# Side-chain replacements in a minibinder against an Arcicella LytTr domain

The target is a LytTr DNA-binding domain-containing protein from Arcicella. The site spans several strands and the neighbouring loops, including the N-terminal segment, and presents aromatic, aliphatic and basic side chains.

Target sequence: MNSSTFPVVFVKNNQLLLYKEKLKISISEIILLEAHKNYTCLYICNGKRLVVPKTLKLFEDLLINHKFYRIHRTFLINYAHLKNYNADLGEVYLTQNIKAVASRRRKLDFEVQINYLS

The starting design is an 84-residue minibinder with three helices: HYYSIDERHDELEELFNDIKIKLTPSEIEEMEDELIEVILLYMEAMQENLSSEADEEYIQELLAKADRLLQKQMRKARRIIRSR

Folding the sequences together gives this model.
């Protein structure tokens, strides 16, 4: 049991649950997570954004079985929201006109993970 | 200001993790509820600070409320520990 951190963040019933369920976020509604120094910005459906003072690494680990892919040091994307991928430029186009760029180091792993054939 | 808000949140988490080894499960639960309120105030201040038209007076008001509530909880924790 990982009891070393407060407040507890966990996944249950396809939801991220934060701060004793004061914040509940449907995983399917998360489009992209963007890292900043000491917080993460979650891009959610309908133009919503949520700033959470937790690292992107925490969310990457929590969402490991939900088809989220770390394409850049600063971007974790939800495959369910992937609309298009330009492999030459490493550009990922998501729902709601959100886009992100894969880093060179992470691009190949991402392409293998999504079975991209170009 | 980004660094100040972030530092306050990190300090809160470190302080609580340090003291909870000295508290009963019931005391931990009560303290967590109050500290979550502090965290939510810090989060609101962070979201305001990141907006393109951030209201600095509002941010300082949120931080002041969060700091007062945090100090109240730390005093409560010290009293509980001292009383045993």

All structures and binding effects described here come from computation, and none is a laboratory observation. Each round makes one or two replacements in the current lead, the best design up to that point, and is judged against it.

## Helix 2 along the target strands

Round 1 makes L40Y in helix 2, where the leucine only grazes target Y19 and K22. The variant is a far poorer predicted binder and is dropped. It has no reliably modelled complex, so crowding by the larger ring is only a possible explanation.

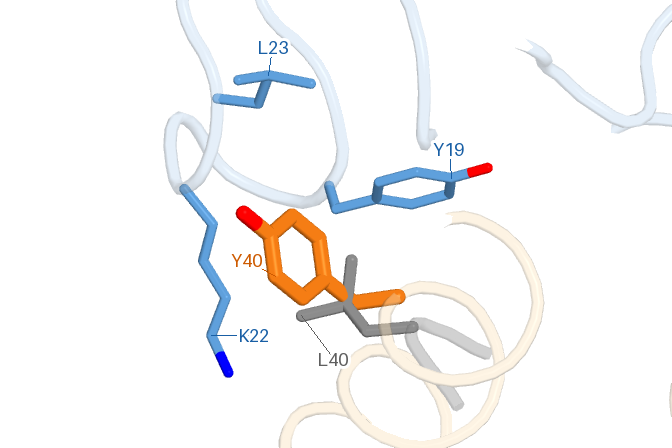
L40Y beside target Y19, K22 and L23, with the old side chain gray, the new one orange and target residues blue. In every panel, a dashed line is a polar contact in that particular model; the text counts only contacts that most of the models share.

Round 2 tries Q47N further along the helix, at a glutamine in faint contact with target R49, L50 and V51. By the model, the variant is about as likely to bind, and the starting design remains the current lead. The shorter amide rests against target V51 and hydrogen-bonds to its backbone. Losses elsewhere may offset this: binder E13 gives up its salt bridge to target K54, and binder D6 leaves target N38, which binder H9 now touches.

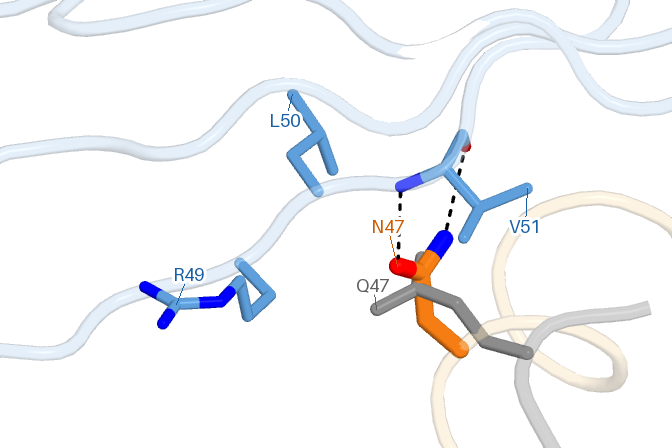
Q47N beside target R49, L50 and V51.

## Helix 1 and the loop at target P53

Round 3 combines H9W and N17Y in helix 1. Binder H9 lies against target P53, while N17 has no lasting partner on the target. The result is a comparable predicted binder, and neither replacement is kept. Binder W9 still meets target P53 and Y17 finds no steady contact, so the larger rings appear to add little.

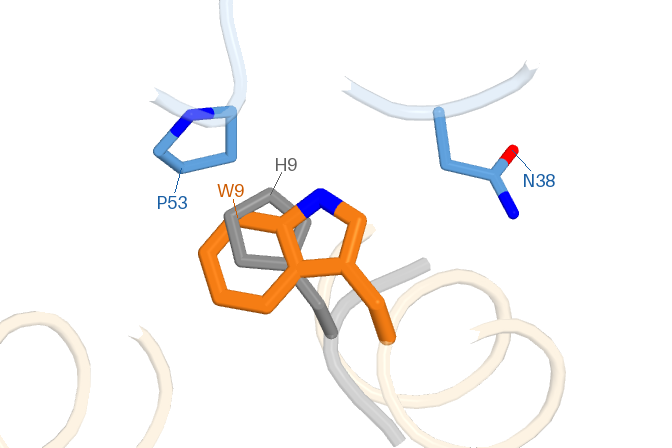
H9W near target N38 and P53, with the old binder superimposed on the new pose.

## The strand around target V51

Round 4 pairs Q47N with D67H. The glutamine brushes target R49, L50 and V51, whereas D67, in helix 3, makes no sustained target contact. This design is a better predicted binder and becomes the current lead. Binder N47 contacts target L50 and V51 and hydrogen-bonds to the V51 backbone, with the same helix 1 changes as in round 2. Since Q47N alone is neutral, the gain seems to need D67H, by itself or in combination. The contacts do not explain why, as H67 also has no steady target partner.

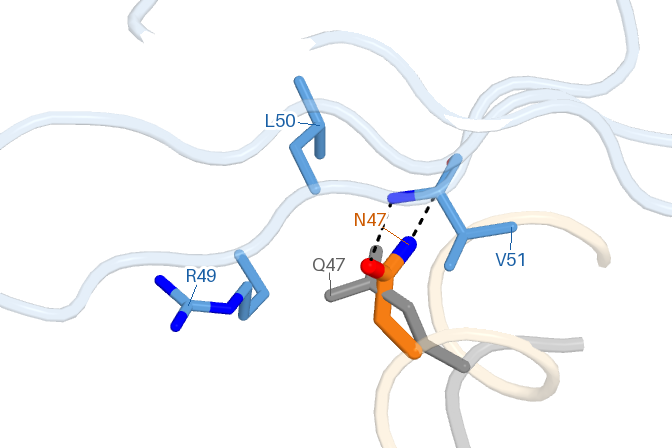
Q47N with the target residues R49, L50 and V51.

Round 5 introduces M46F and N47E. Binder M46 sits on target Y39 and V51, next to the backbone hydrogen bond made by N47. The model finds the variant less likely to bind, and it is set aside. Binder F46 keeps target V51 but loses Y39, and E47 only skims the strand. Glutamate cannot donate a hydrogen bond as asparagine can, which may matter, although either replacement could be responsible.

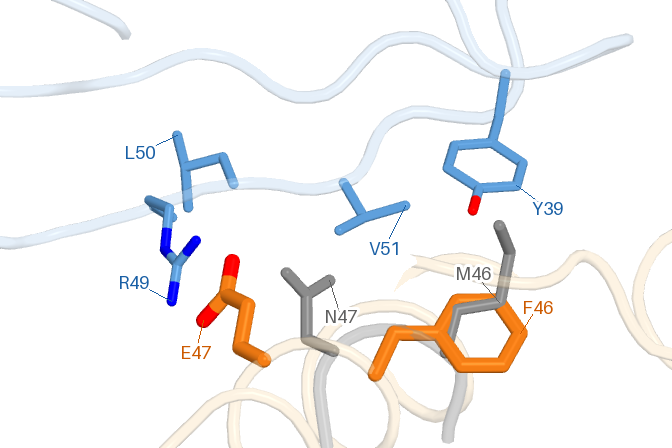
N47E and M46F among target Y39, R49, L50 and V51.

## Around target K20 and K22

Round 6 makes two conservative replacements, D33E and L40I. Binder D33 forms a salt bridge with target K20, and L40 now leans on target K22. The pair gives a poorer predicted binder and is not carried forward. Binder E33 bridges to both lysines and I40 retains target K22, so the contacts do not account for the decline. A more flexible acid, or a β-branched residue within the helix, may carry a cost.

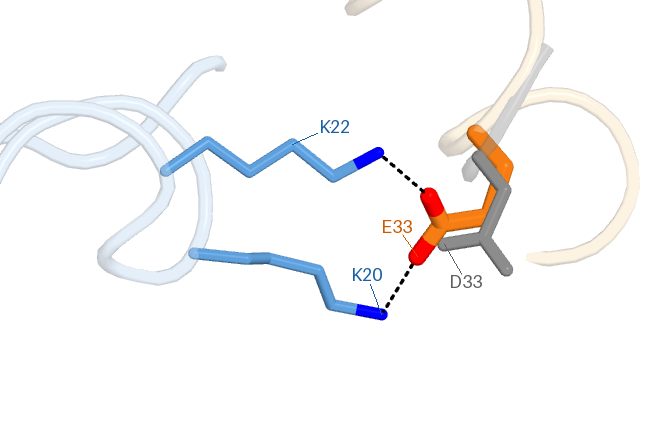
D33E beside target K20 and K22.

Round 7 joins H9A to L40Y, replacing side chains that touch target N38 and K22, respectively. Binding is less likely by the model, so the current lead stands. Binder A9 scarcely reaches target N38, while Y40 stays against target K22. The effects cannot be separated, but the result agrees with round 1 in suggesting that tyrosine fits position 40 less well than leucine.

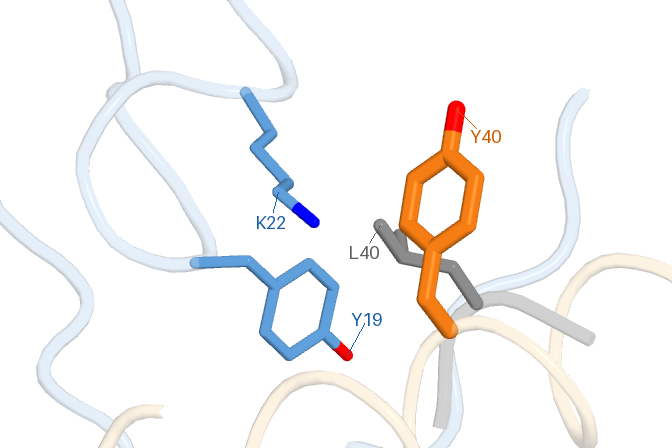
L40Y beside target Y19 and K22.

Round 8 tests E32L at a helix 2 glutamate that lies along target K20 and forms a salt bridge with it. The variant is neither a better nor a poorer predicted binder, and E32 stays. The leucine contacts target F6 and K20, while binder I28 reaches F6 and binder E29 forms a salt bridge with K20. Added nonpolar contact and a substitute ion pair plausibly make up for the lost charge.

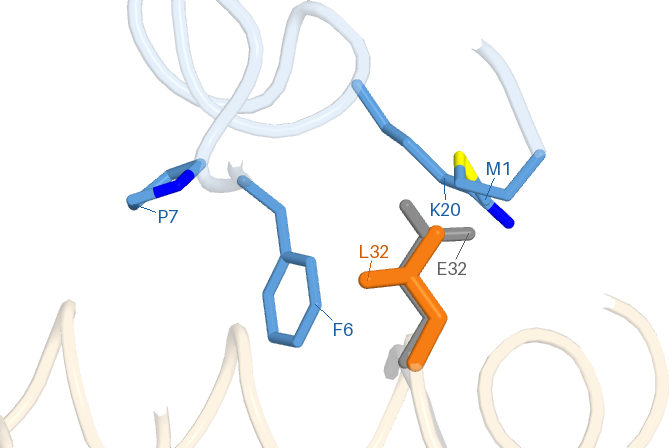
E32L among target M1, F6, P7 and K20.

## Helices 1 and 2 against the target loops

Round 9 makes H9F, exchanging the histidine that touches target N38 for a nonpolar ring. The modelled likelihood of binding is essentially unchanged, and the replacement is not adopted. Binder F9 settles on target P53 instead, apparently trading one contact for another of similar worth.

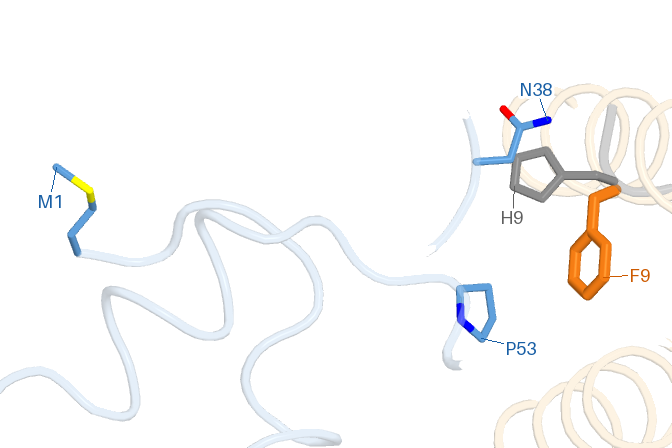
H9F near target M1, N38 and P53.

Round 10 combines E32D with I36K. Binder E32 pairs with target K20, and I36 nestles among target F6, P7, Y19 and K20. By the model, this design is far less likely to bind, and it is discarded. No dependable placement on the target emerges. A lysine in a largely nonpolar patch, beside another positive charge, is a plausible cause, but the shortened acid may also contribute.

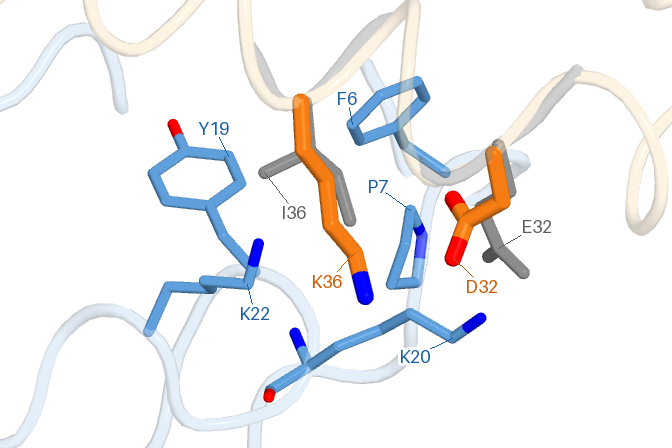
I36K and E32D near target F6, P7, Y19, K20 and K22, with the variant superimposed on the earlier design's pose.

Round 11 couples H9F with K20M in helix 1. Binder H9 touches target N38, and the binder's own K20 rests on target T5. The outcome is a better predicted binder, and both replacements enter the current lead. Binder M20 lies against target F6, while F9 has no persistent target contact. Binder I28 also gains target F6, and target M1 acquires a contact with binder Y42 and a backbone hydrogen bond with binder N17. Because H9F alone changes little, the gain points to K20M, at least alongside F9. A flexible, nonpolar methionine probably suits the aromatic ring better than a charged lysine does.

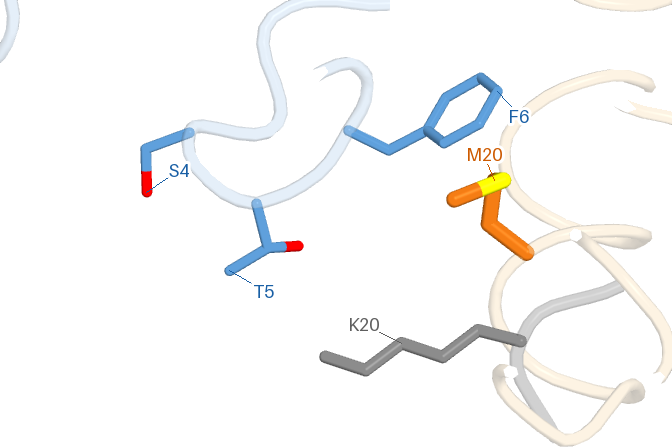
Binder K20M beside target S4, T5 and F6.

## Target F6 and the N-terminus

Round 12 makes F16E in helix 1 and L35Y in helix 2. Both original residues contact target F6, and F16 also meets target M1. The variant is a much poorer predicted binder and is not retained. Binder E16 hardly reaches target F6, Y35 lies on target P7 instead, and the hydrogen bond to target M1 disappears. Disruption of the nonpolar cluster around F6 likely outweighs the new contacts of binder F9 with target N38, Y39 and P53.

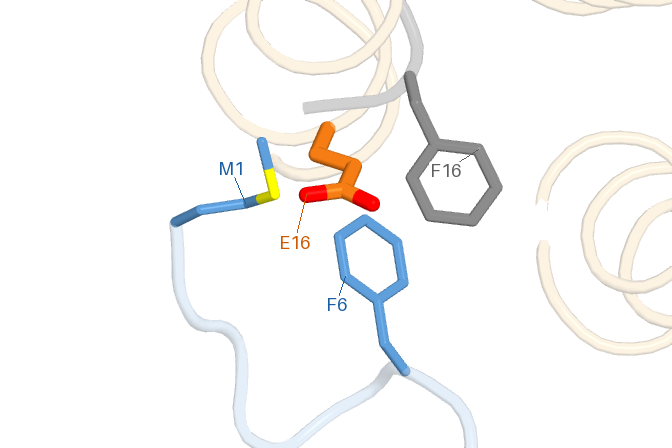
F16E near target M1 and F6, with the old binder superimposed on the new pose.

Round 13 brings together E32L and Y42F. Binder E32 contacts target F6 and forms a salt bridge with target K20, while Y42 touches target M1 and P53. The model rates the pair less likely to bind, leaving the current lead in place. Both new residues keep those neighbours, but the salt bridge goes, and binder I39, L40 and L50 lose target F6, Y19 and Y39, respectively. The neutral result of round 8 casts suspicion on the missing tyrosine hydroxyl, though E32L may behave differently in this background.

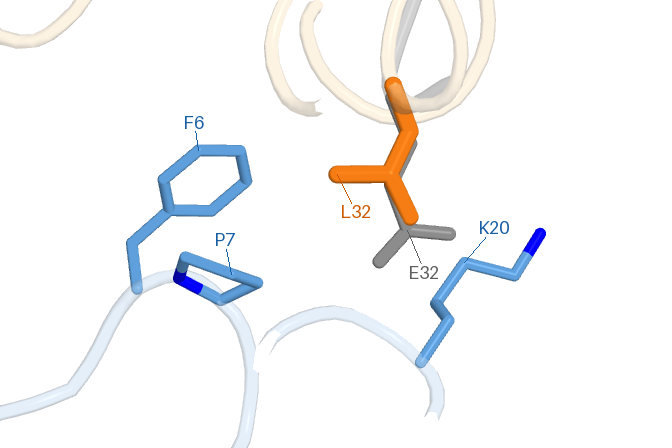
E32L beside target F6, P7 and K20.

Round 14 applies F16Y and Y42T to rings that share target M1, with F16 also on target F6 and Y42 on target P53. A far poorer predicted binder results, and neither replacement is kept. Binder Y16 makes only glancing contact with target F6, T42 has no steady target partner, and binder N17 loses its hydrogen bond to target M1. The added hydroxyl at 16 may be hard to bury, and threonine is probably too short to stand in for a ring.

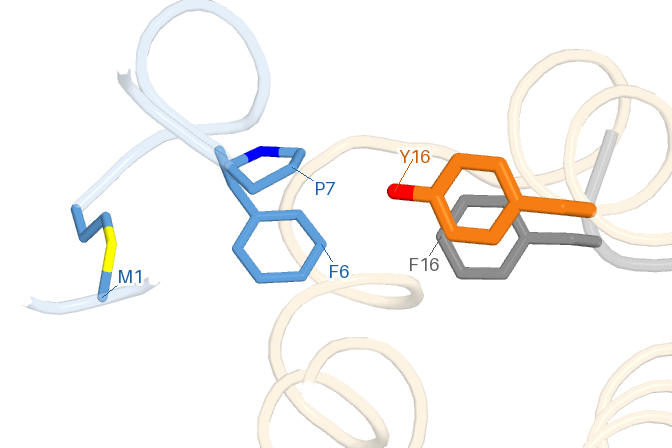
F16Y beside target M1, F6 and P7.

## The strand face at target Y39

Round 15 makes M46Y alone, at the helix 2 methionine that covers target Y39 and V51. This design is more likely to bind, by the model, and takes over as the current lead. Binder Y46 keeps both partners and extends to target C41 and R49. The pose also shifts: binder E13 meets target N38 and Y39 and hydrogen-bonds to N38, while binder F16 leaves target M1 and F6, and N17 loses its hydrogen bond.

Broader coverage of the strands is a likely reason for the gain, with the polar-tipped ring suiting a neighbouring arginine. Phenylalanine here reaches only target V51 in round 5, although N47E and the earlier background cloud that comparison.

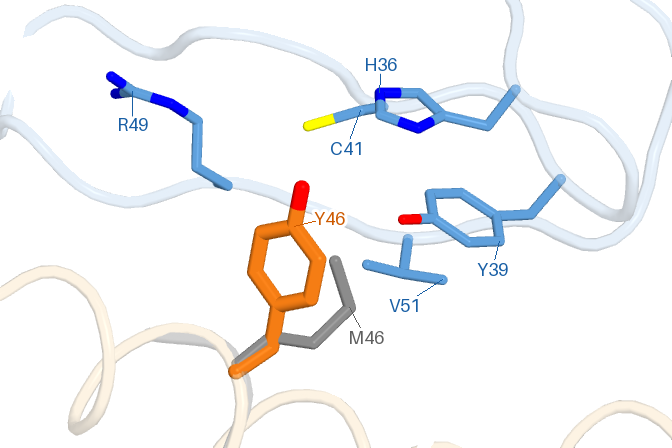
M46Y among target H36, Y39, C41, R49 and V51, with the old binder superimposed on the new pose.

## Helix 2 at target F6 and K20

Round 16 pairs E32D with L35I. Binder E32 now rests on target F6 and K20, and L35 also contacts F6. The variant is much less likely to bind, according to the model, and is dropped. Its position on the target is too uncertain to assign contacts. The shorter acid or the altered branching may spoil the fit around target F6. E32D is shared with round 10 but is never tested alone.

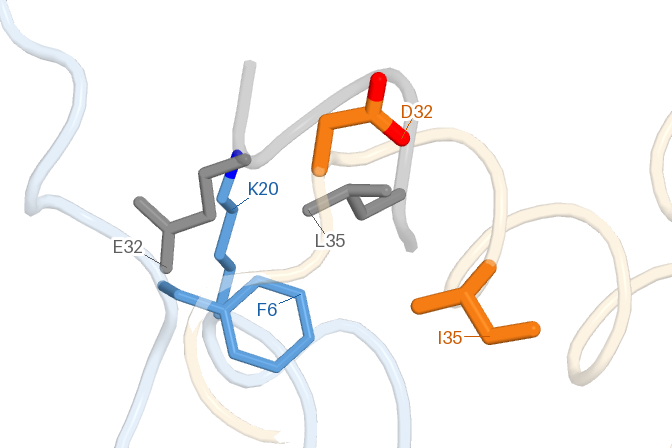
E32D and L35I beside target F6 and K20.

## The whole interface

The best design overall comes from round 15 and carries H9F, K20M, M46Y, Q47N and D67H. It is a far better predicted binder than the starting design, with a confidently modelled interface.

Final sequence: HYYSIDERFDELEELFNDIMIKLTPSEIEEMEDELIEVILLYMEAYNENLSSEADEEYIQELLAKAHRLLQKQMRKARRIIRSR

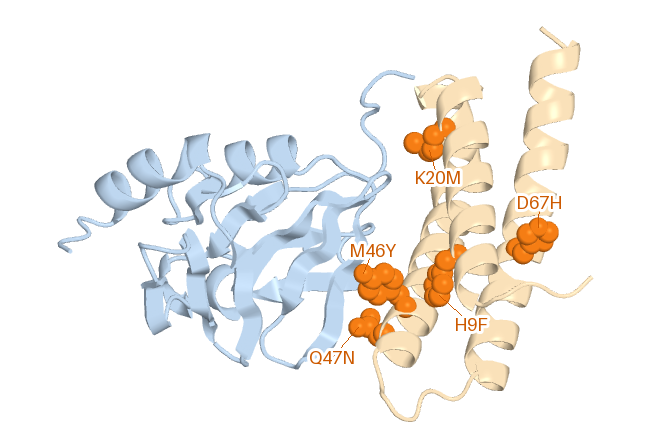
The final complex, with the target pale blue, the binder pale orange and side chains that differ from the start as orange spheres.

The predictions favor a nonpolar surface around target F6, supplied by binder M20, I28, L35, I36 and I39, with the last two also on target Y19. Binder F16 and I39 cover target P53. Beside this cluster, binder E32 lies along target F6 and K20, and D33 offers that lysine a negative charge.

On the strands, the predictions favor tyrosine at binder position 46, spanning target Y39, C41, R49 and V51. Binder Y42 and M43 add nonpolar contact with target V51, and M43 also with target L23 and L50. Hydrogen bonds run from binder E13 to target N38 and from the short amide of N47 to the strand backbone, at target R49 in the final pose. The predicted benefit of N47 appears only together with H67, while position 9 tolerates several aromatic rings.

The predictions disfavor tyrosine in place of binder L40. Paired replacements, where blame is less certain, also argue against charge at 36 or 47, more polar residues at 16, aspartate at 32, and exchanging L35 or Y42. Even conservative replacements on this face of helix 2 can give a poorer predicted binder.